Q: What is the target, and where does the binder sit?

A: It is a 3'-phosphoesterase domain-containing DNA ligase D protein from Nocardioides, possibly just one domain of it. A helical, 76-residue minibinder covers several strands and their neighboring loops, a site mixing nonpolar patches with histidines and charged residues.

Q: These are the sequences.

Target: MTSRFVLHDHRKPSPHFDLRLEEDGVLRSWAVPKGLPDDSAHDRLAVIVGDHDLDHVAYEDEHKTIADEGTWEEHDRDERRFVFSLHGRDGVRRYALIHTGGNQWLLHLTKEQPRSG

Starting binder: MNIEQVFYIFFKNGEKAVDYLIERNKNDKKLVEEMVFVLEILIYDEENEGKAFSEKMVKAMKELLSKAKEARRELQ

Modelled complex:
């Protein structure tokens, strides 16, 4: 069973990123305007947006390209916190989406990262 | 105030927060530009890629965007 993800680099209306996770037959999607966090000290704004059809996972055009792709894995989830790993082109990174209210989440790179041990 | 605090307040309060957020932040050029940036992305995605917000929230976003653009024009 594979659960795919894509990170789209989308340039309309201005450059930003969309993180999409396959779940329940759709792509759950967050706008992450500044992209995924690259350190654990600086969280990124993430805003949940509309679900996309699954075939969007491979979609590209002149203004939207795939910046990263692969599979994702859930570690923990409740209404306020969603911990998952992305198995992307350059390896595995573990994140948390923390619900702060309405459509707003924060995307956090966890201090503890999965490693071969 | 930072962009995360702006959108925390905005999504919690909707239209009621618009004038407060503008009055509080209208002299912070970087933050005003960041508000415009985020709002344009969210509105574009709602209109072109899939509905995620109530009509009331979209209206509030457009109002906040309009006023943020006005504040940006008035800064030197």
């Amino acid at each position: 069973m594979t659960s795919r993800f894509v990170l789209h680099d989308h340039r309309k209306p201005s450059p930003h990123f969309d993180l999409r996770l396959e779940e329940d037959g759709v792509l759950r999607s967050w706008a992450v305007p500044k992209g995924l966090p690259d350190d654990s000290a600086h969280d990124r704004l993430a805003v949940i947006v509309g679900d996309h059809d699954l075939d969007h996972v491979a979609y590209e055009d002149e203004h939207k390209t795939i910046a990263d792709e692969g599979t994702w894995e859930e570690h923990d989830r409740d209404e306020r916190r969603f911990v998952f790993s992305l198995h992307g082109r350059d390896g595995v990174r573990r994140y948390a989406l923390i619900h702060t209210g309405g459509n707003q989440w924060l995307l956090h790179l966890t201090k503890e990262q999965p490693r071969s041990g | 105030m930072n962009i995360e605090q702006v959108f925390y307040i905005f999504f919690k309060n909707g239209e009621k927060a618009v004038d407060y957020l503008i009055e509080r932040n209208k002299n912070d050029k970087k933050l005003v530009e960041e508000m415009v940036f985020v709002l344009e992305i969210l509105i574009y995605d709602e209109e072109n890629e899939g509905k995620a917000f109530s009509e009331k929230m979209v209206k509030a976003m457009k109002e906040l965007l309009s006023k943020a653009k006005e504040a940006r024009r008035e800064l030197q």

What kind of evidence is there?

A: Every structure and outcome here is a model's prediction, and none is an experimental measurement.

Q: The first step puts leucine in place of the binder's Tyr44, which rests against target Lys12 and Pro13. What happens?

A: The design is far inferior to the start by the score. No reliable binding arrangement emerges, suggesting that leucine cannot replace the broad ring against this loop.

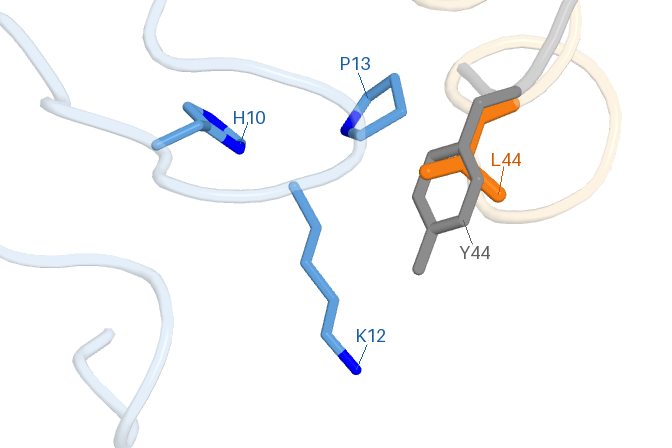
Leucine in place of Tyr44 near target His10, Lys12 and Pro13, with the old side chain gray, the new one orange and target residues blue. Only one of the repeated predictions is pictured each time, with dashes for its possible hydrogen bonds; some don't hold up in repeat predictions, and the text doesn't count them.

Q: What about glutamate in place of Gln5, which has no lasting contact with the target?

A: By the score, the two are about level. Glutamate makes no steady contact either, and the start remains the best design so far.

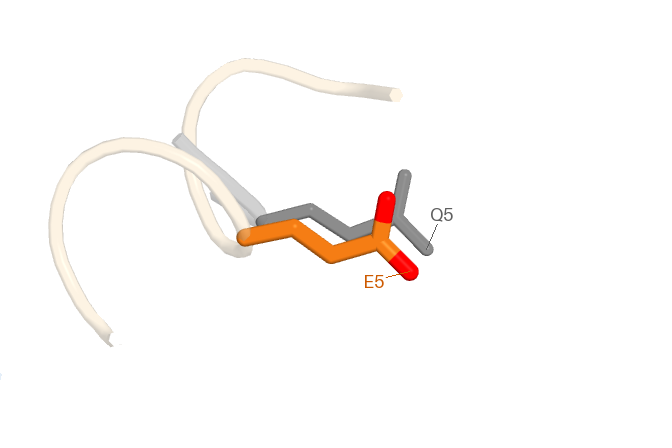
Glutamate in place of Gln5, with no target residue close enough to draw.

Q: Phe7 only grazes target Leu45 and Gln104. How does methionine fare in its place?

A: It is roughly equal by the score and is not kept. Methionine brushes the same residues, so another sizable nonpolar side chain apparently serves.

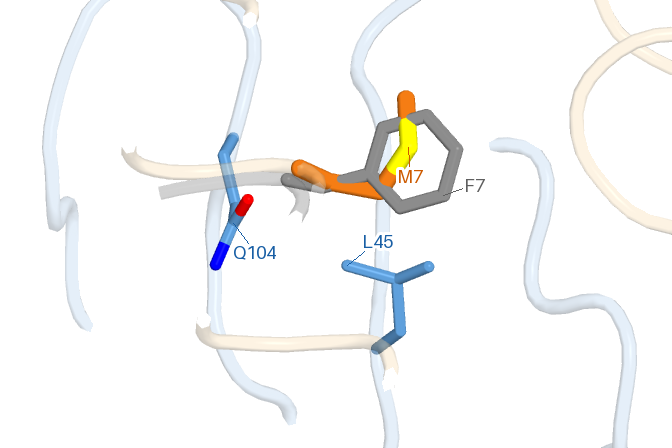
Methionine in place of Phe7, beside target Leu45 and Gln104.

Q: And phenylalanine in place of Leu64, which makes no steady target contact from the fourth helix?

A: The score hardly changes, and leucine stays. The ring also finds no regular partner on the target.

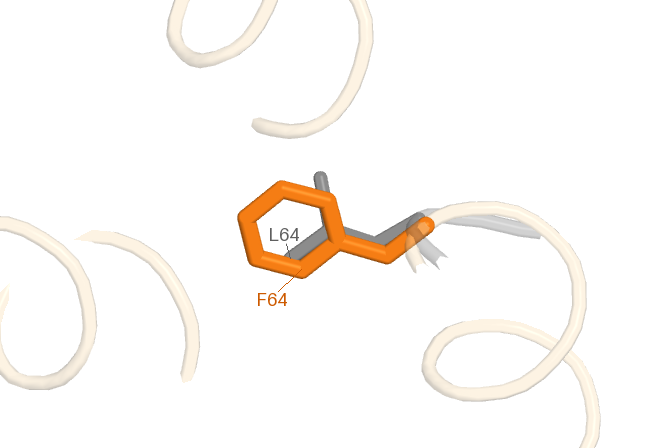
Phenylalanine in place of Leu64, with no target residue within drawing range.

Q: Next is asparagine in place of Phe7, that light contact with target Leu45 and Gln104.

A: This substitution is inferior by the score. The binder's placement becomes uncertain, perhaps because a short, polar side chain removes nonpolar bulk that matters despite the light contact.

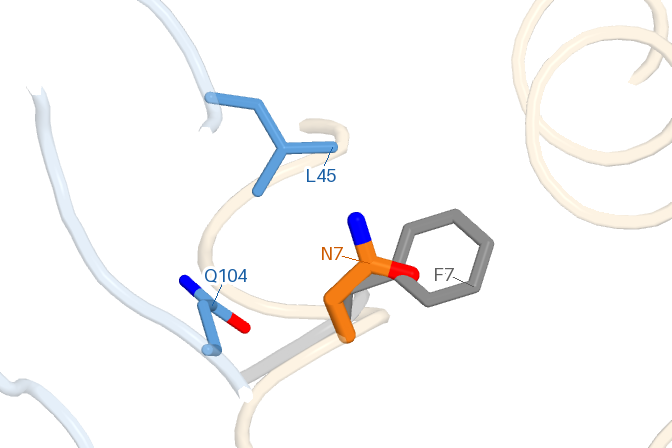
Asparagine in place of Phe7, shown with target Leu45 and Gln104.

Q: Tyr8 leans on target Thr100 and has a backbone hydrogen bond with Gln104. What does lysine in its place do?

A: It comes out about even by the score and is not adopted. Lysine still lies against Thr100, and losing the hydrogen bond appears to cost little.

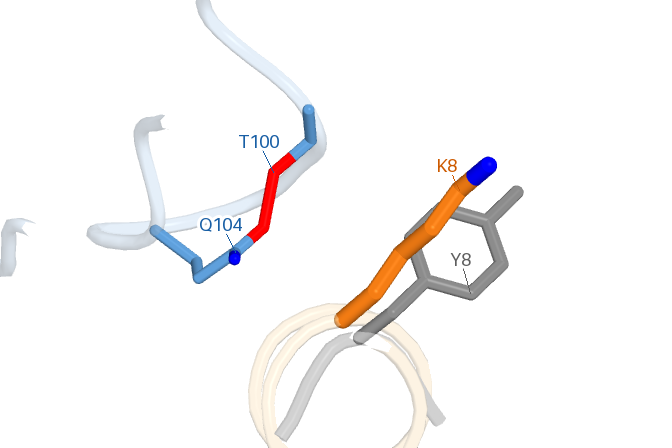
Lysine in place of Tyr8, near target Thr100 and Gln104.

Q: The binder's Asp45 sits near target Asp18, another negative charge. What follows from lysine in place of Asp45?

A: The result is far superior by the score and becomes the best design so far. Lysine forms a salt bridge with target Asp18, hydrogen-bonds to His10 and His16, and lies against His16, Ala31 and Val49. Turning repulsion into attraction probably helps, as does the longer reach. These gains seem to outweigh having the target's positive Arg20 nearby. Meanwhile, binder Glu49 loses its salt bridge to Arg20 and trades its hydrogen bond with His52 for packing.

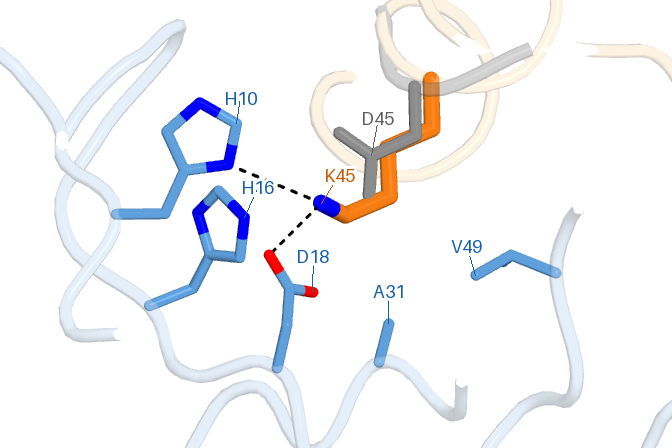
Lysine in place of Asp45, among target His10, His16, Asp18, Ala31 and Val49.

Q: With Lys45 carried forward, what about aspartate in place of Leu42, which touches target Val47?

A: By the score, it is far inferior. The model finds no dependable placement for the binder, plausibly because a charge against a nonpolar surface gives up water without gaining a partner.

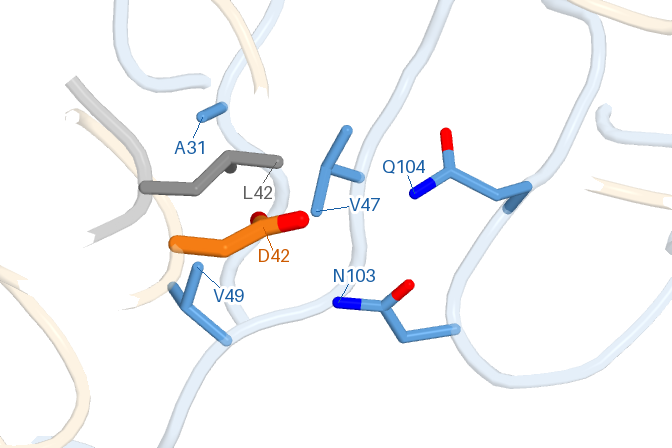
Aspartate in place of Leu42, with target Ala31, Val47, Val49, Asn103 and Gln104.

Q: Val38 nestles against target Pro33 and Leu45. How does serine do in its place?

A: That design is far inferior by the score. Serine hardly reaches either residue, and binder Lys45 and Glu49 lose their packing on target Val49 and His52, respectively. Binder Glu4 gains a hydrogen bond to the Leu45 backbone, but valine's nonpolar bulk seems more valuable.

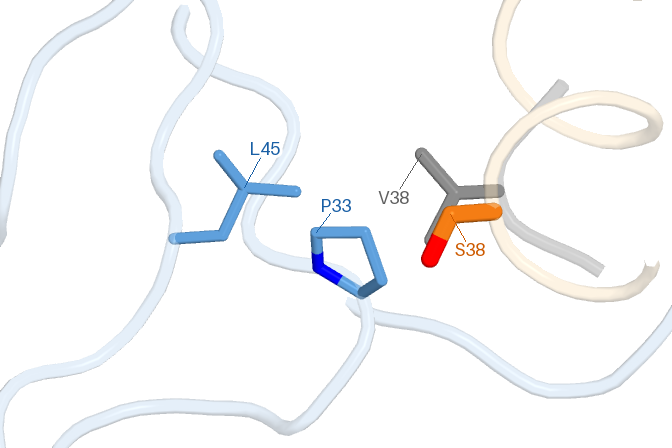
Serine in place of Val38, beside target Pro33 and Leu45.

Q: In the best design so far, Phe7 rests on target Leu45. What about tyrosine in its place?

A: Tyrosine is inferior by the score, although it touches both Leu45 and Gln104. The contacts do not explain this; the added hydroxyl may be unwelcome at a position that prefers nonpolar groups.

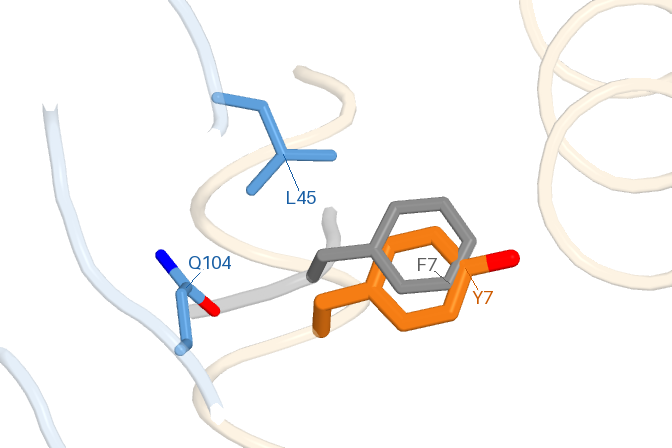
Tyrosine in place of Phe7, next to target Leu45 and Gln104.

Q: The next step puts glutamine in place of Phe53, a loop residue lying against target Val47 and Asn103.

A: The two are comparable by the score, so phenylalanine stays. Glutamine gives up Val47 but keeps touching Asn103 and hydrogen-bonds to it and to the Ile48 backbone. Binder Ala52 also gains contact with Ile48. The new interactions seem to offset the lost ring.

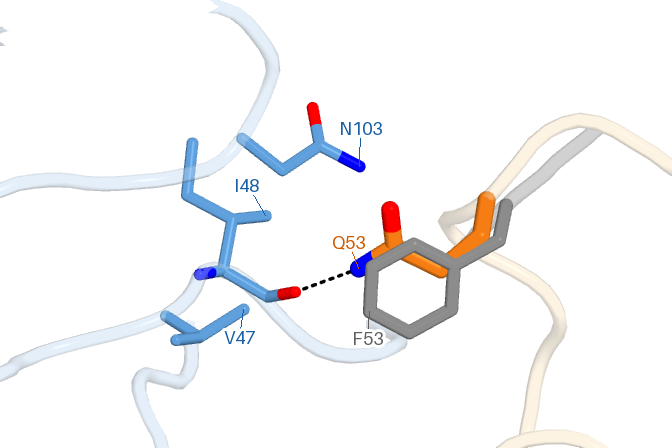
Glutamine in place of Phe53, near target Val47, Ile48 and Asn103.

Q: What about glutamine in place of Tyr44, the ring against target Lys12 and Pro13?

A: By the score, this is far inferior. Glutamine retains only Pro13, and binder Lys45 loses its hydrogen bond to His10 and its packing on His16 and Val49. New contacts from binder Phe11 to Asn103 and Glu49 to His52 do not compensate. The ring may help seat its neighbor Lys45.

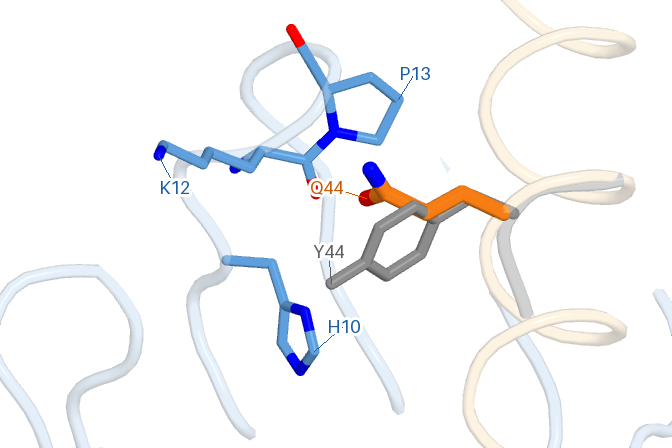
Glutamine in place of Tyr44, with target His10, Lys12 and Pro13.

Q: Lys45 engages target His10, His16, Asp18, Ala31 and Val49. What happens with valine in its place?

A: The design is far inferior by the score. Valine touches only Val49. Binder Ile41 picks up Pro33, while Glu49 loses His52. Simply avoiding a negative charge is apparently not enough to match lysine's reach, salt bridge and hydrogen bonds.

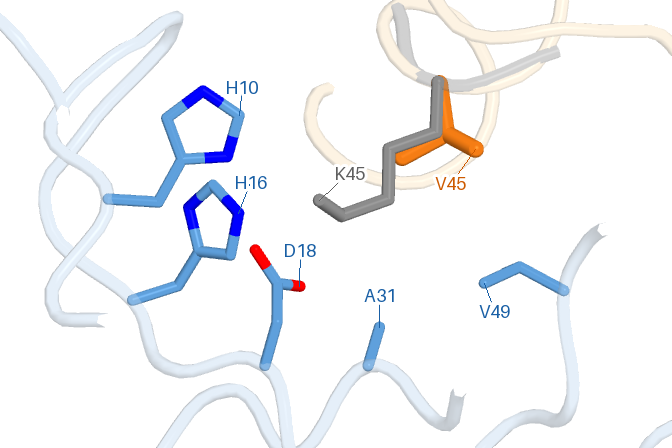
Valine in place of Lys45, among target His10, His16, Asp18, Ala31 and Val49.

Q: And glutamine in place of Phe7, which lies on target Leu45?

A: This proves far inferior by the score. Glutamine still meets Leu45, but binder Glu4, Phe11 and Lys45 lose their packing on target Leu45, Val47 and Val49, respectively. Together with the other substitutions here, this suggests that a nonpolar residue steadies the surrounding interface.

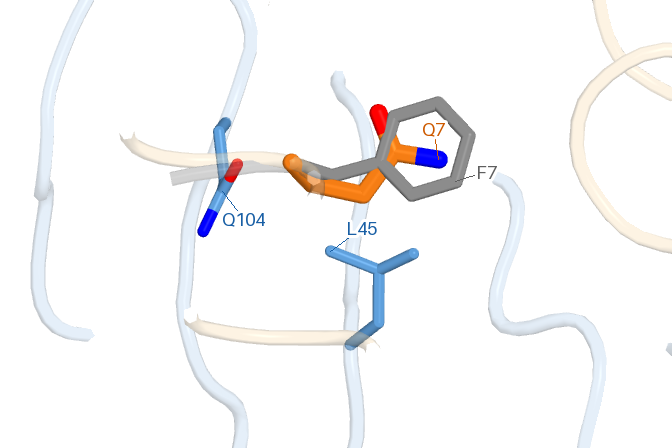
Glutamine in place of Phe7, beside target Leu45 and Gln104.

Q: How does glutamate fare in place of Tyr44, against target Lys12 and Pro13?

A: It is inferior by the score. Both contacts persist, so they alone do not explain the decline. A negative charge near Lys12 might soften the loss, but neither glutamate, glutamine nor leucine matches tyrosine, which points to a preference for its broad ring.

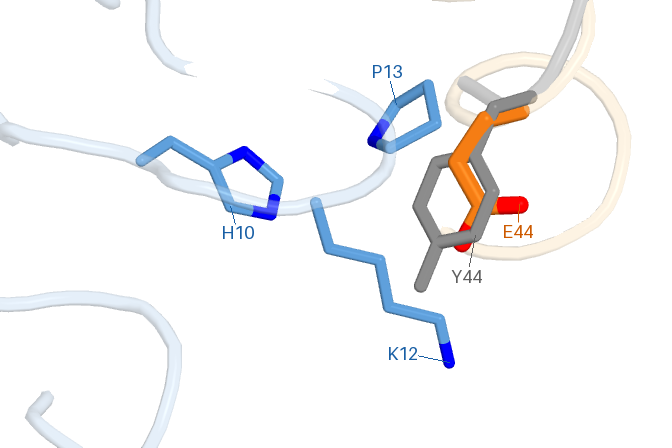
Glutamate in place of Tyr44, near target His10, Lys12 and Pro13.

Q: What about leucine in place of Phe53, which spans target Val47 and Asn103?

A: By the score, leucine is inferior. It keeps only Asn103, which binder Phe11 now touches too. The likely problem is that it loses Val47 without supplying glutamine's hydrogen bonds.

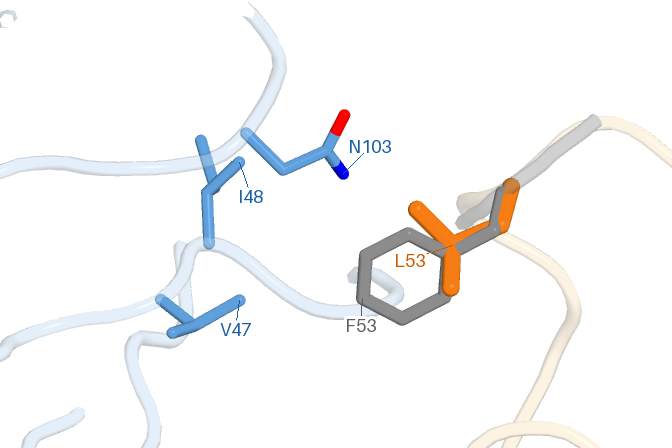
Leucine in place of Phe53, with target Val47, Ile48 and Asn103.

Q: And proline in place of Phe53, at that same contact with target Val47 and Asn103?

A: That substitution is far inferior by the score. Proline has no lasting target contact. Binder Ala52 loses its packing on Val49 and its backbone hydrogen bond with Asn103, and Val38 loses target Leu45. Proline's constrained backbone may reshape the loop.

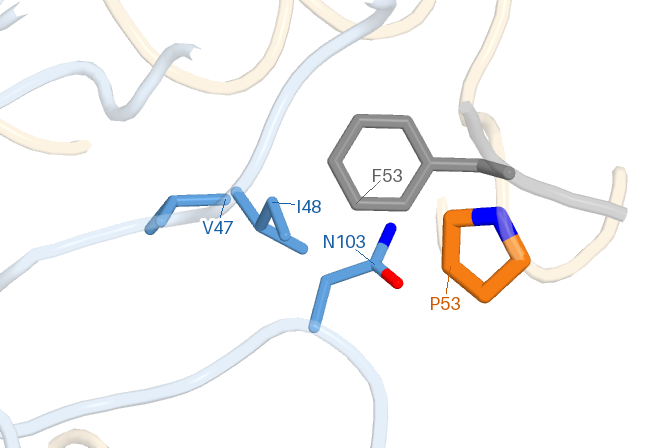
Proline in place of Phe53, shown with target Val47, Ile48 and Asn103.

Q: Phe37 lies against target Ser14, Pro15 and Pro33. What does tryptophan in its place do?

A: It is superior by the score and becomes the best design so far. Tryptophan hydrogen-bonds to Ser14 and the Pro15 backbone while resting on Pro33 and Lys34. Binder Glu4 also gains a hydrogen bond to the Leu45 backbone. The larger ring and its NH donor, which phenylalanine lacks, probably suit this partly polar loop surface.

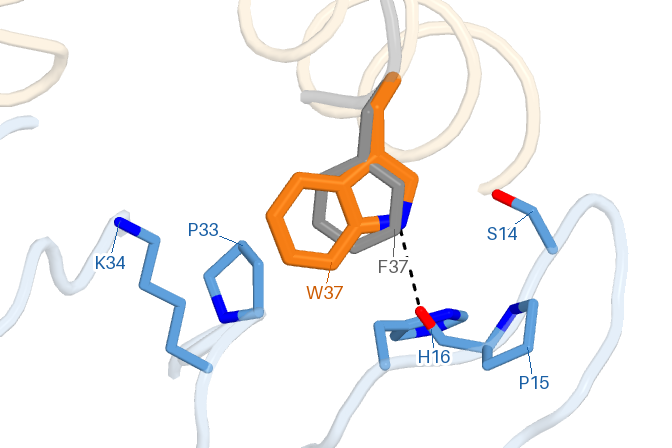
Tryptophan in place of Phe37, among target Ser14, Pro15, His16, Pro33 and Lys34.

Q: Which design is best overall?

A: The one with lysine in place of Asp45 and tryptophan in place of Phe37. It is far superior to the start by the score, and its interface is predicted with confidence.

Final binder: MNIEQVFYIFFKNGEKAVDYLIERNKNDKKLVEEMVWVLEILIYKEENEGKAFSEKMVKAMKELLSKAKEARRELQ

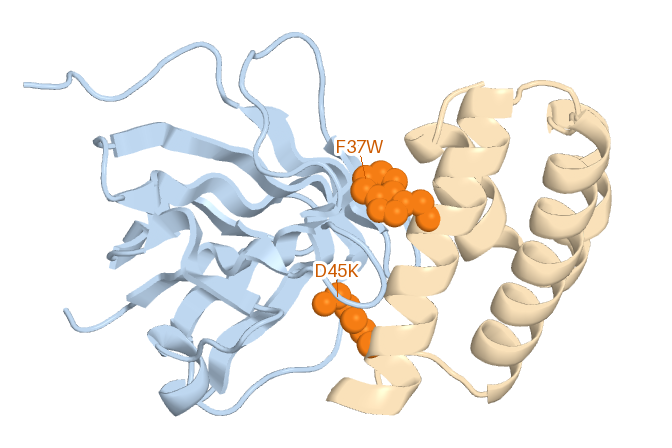
The whole final complex, with the target pale blue, the binder pale orange and the side chains that differ from the start as orange spheres.

Q: What does this target want from a binder?

A: The predictions favor an interface centered on the binder's third helix. Position 45 does best with a long, positive side chain that reaches target Asp18, His10 and His16. Tryptophan suits position 37, offering both packing and hydrogen bonding, and tyrosine suits position 44, against target Lys12 and Pro13. Nonpolar Val38 and Leu42 cover target Leu45 and Val47.

Outside that helix, position 7 favors phenylalanine or methionine, and position 53 takes either phenylalanine or a hydrogen-bonding glutamine. Positions 5, 8 and 64 tolerate the single substitutions tried. Binder Glu4, Phe11, Glu34, Ile41, Glu49 and Ala52 also contact the target, but their preferences are untested.

The predictions argue against aspartate or valine at 45, polar groups at 7, 38 and 42, giving up the ring at 44, and leucine or especially proline at 53.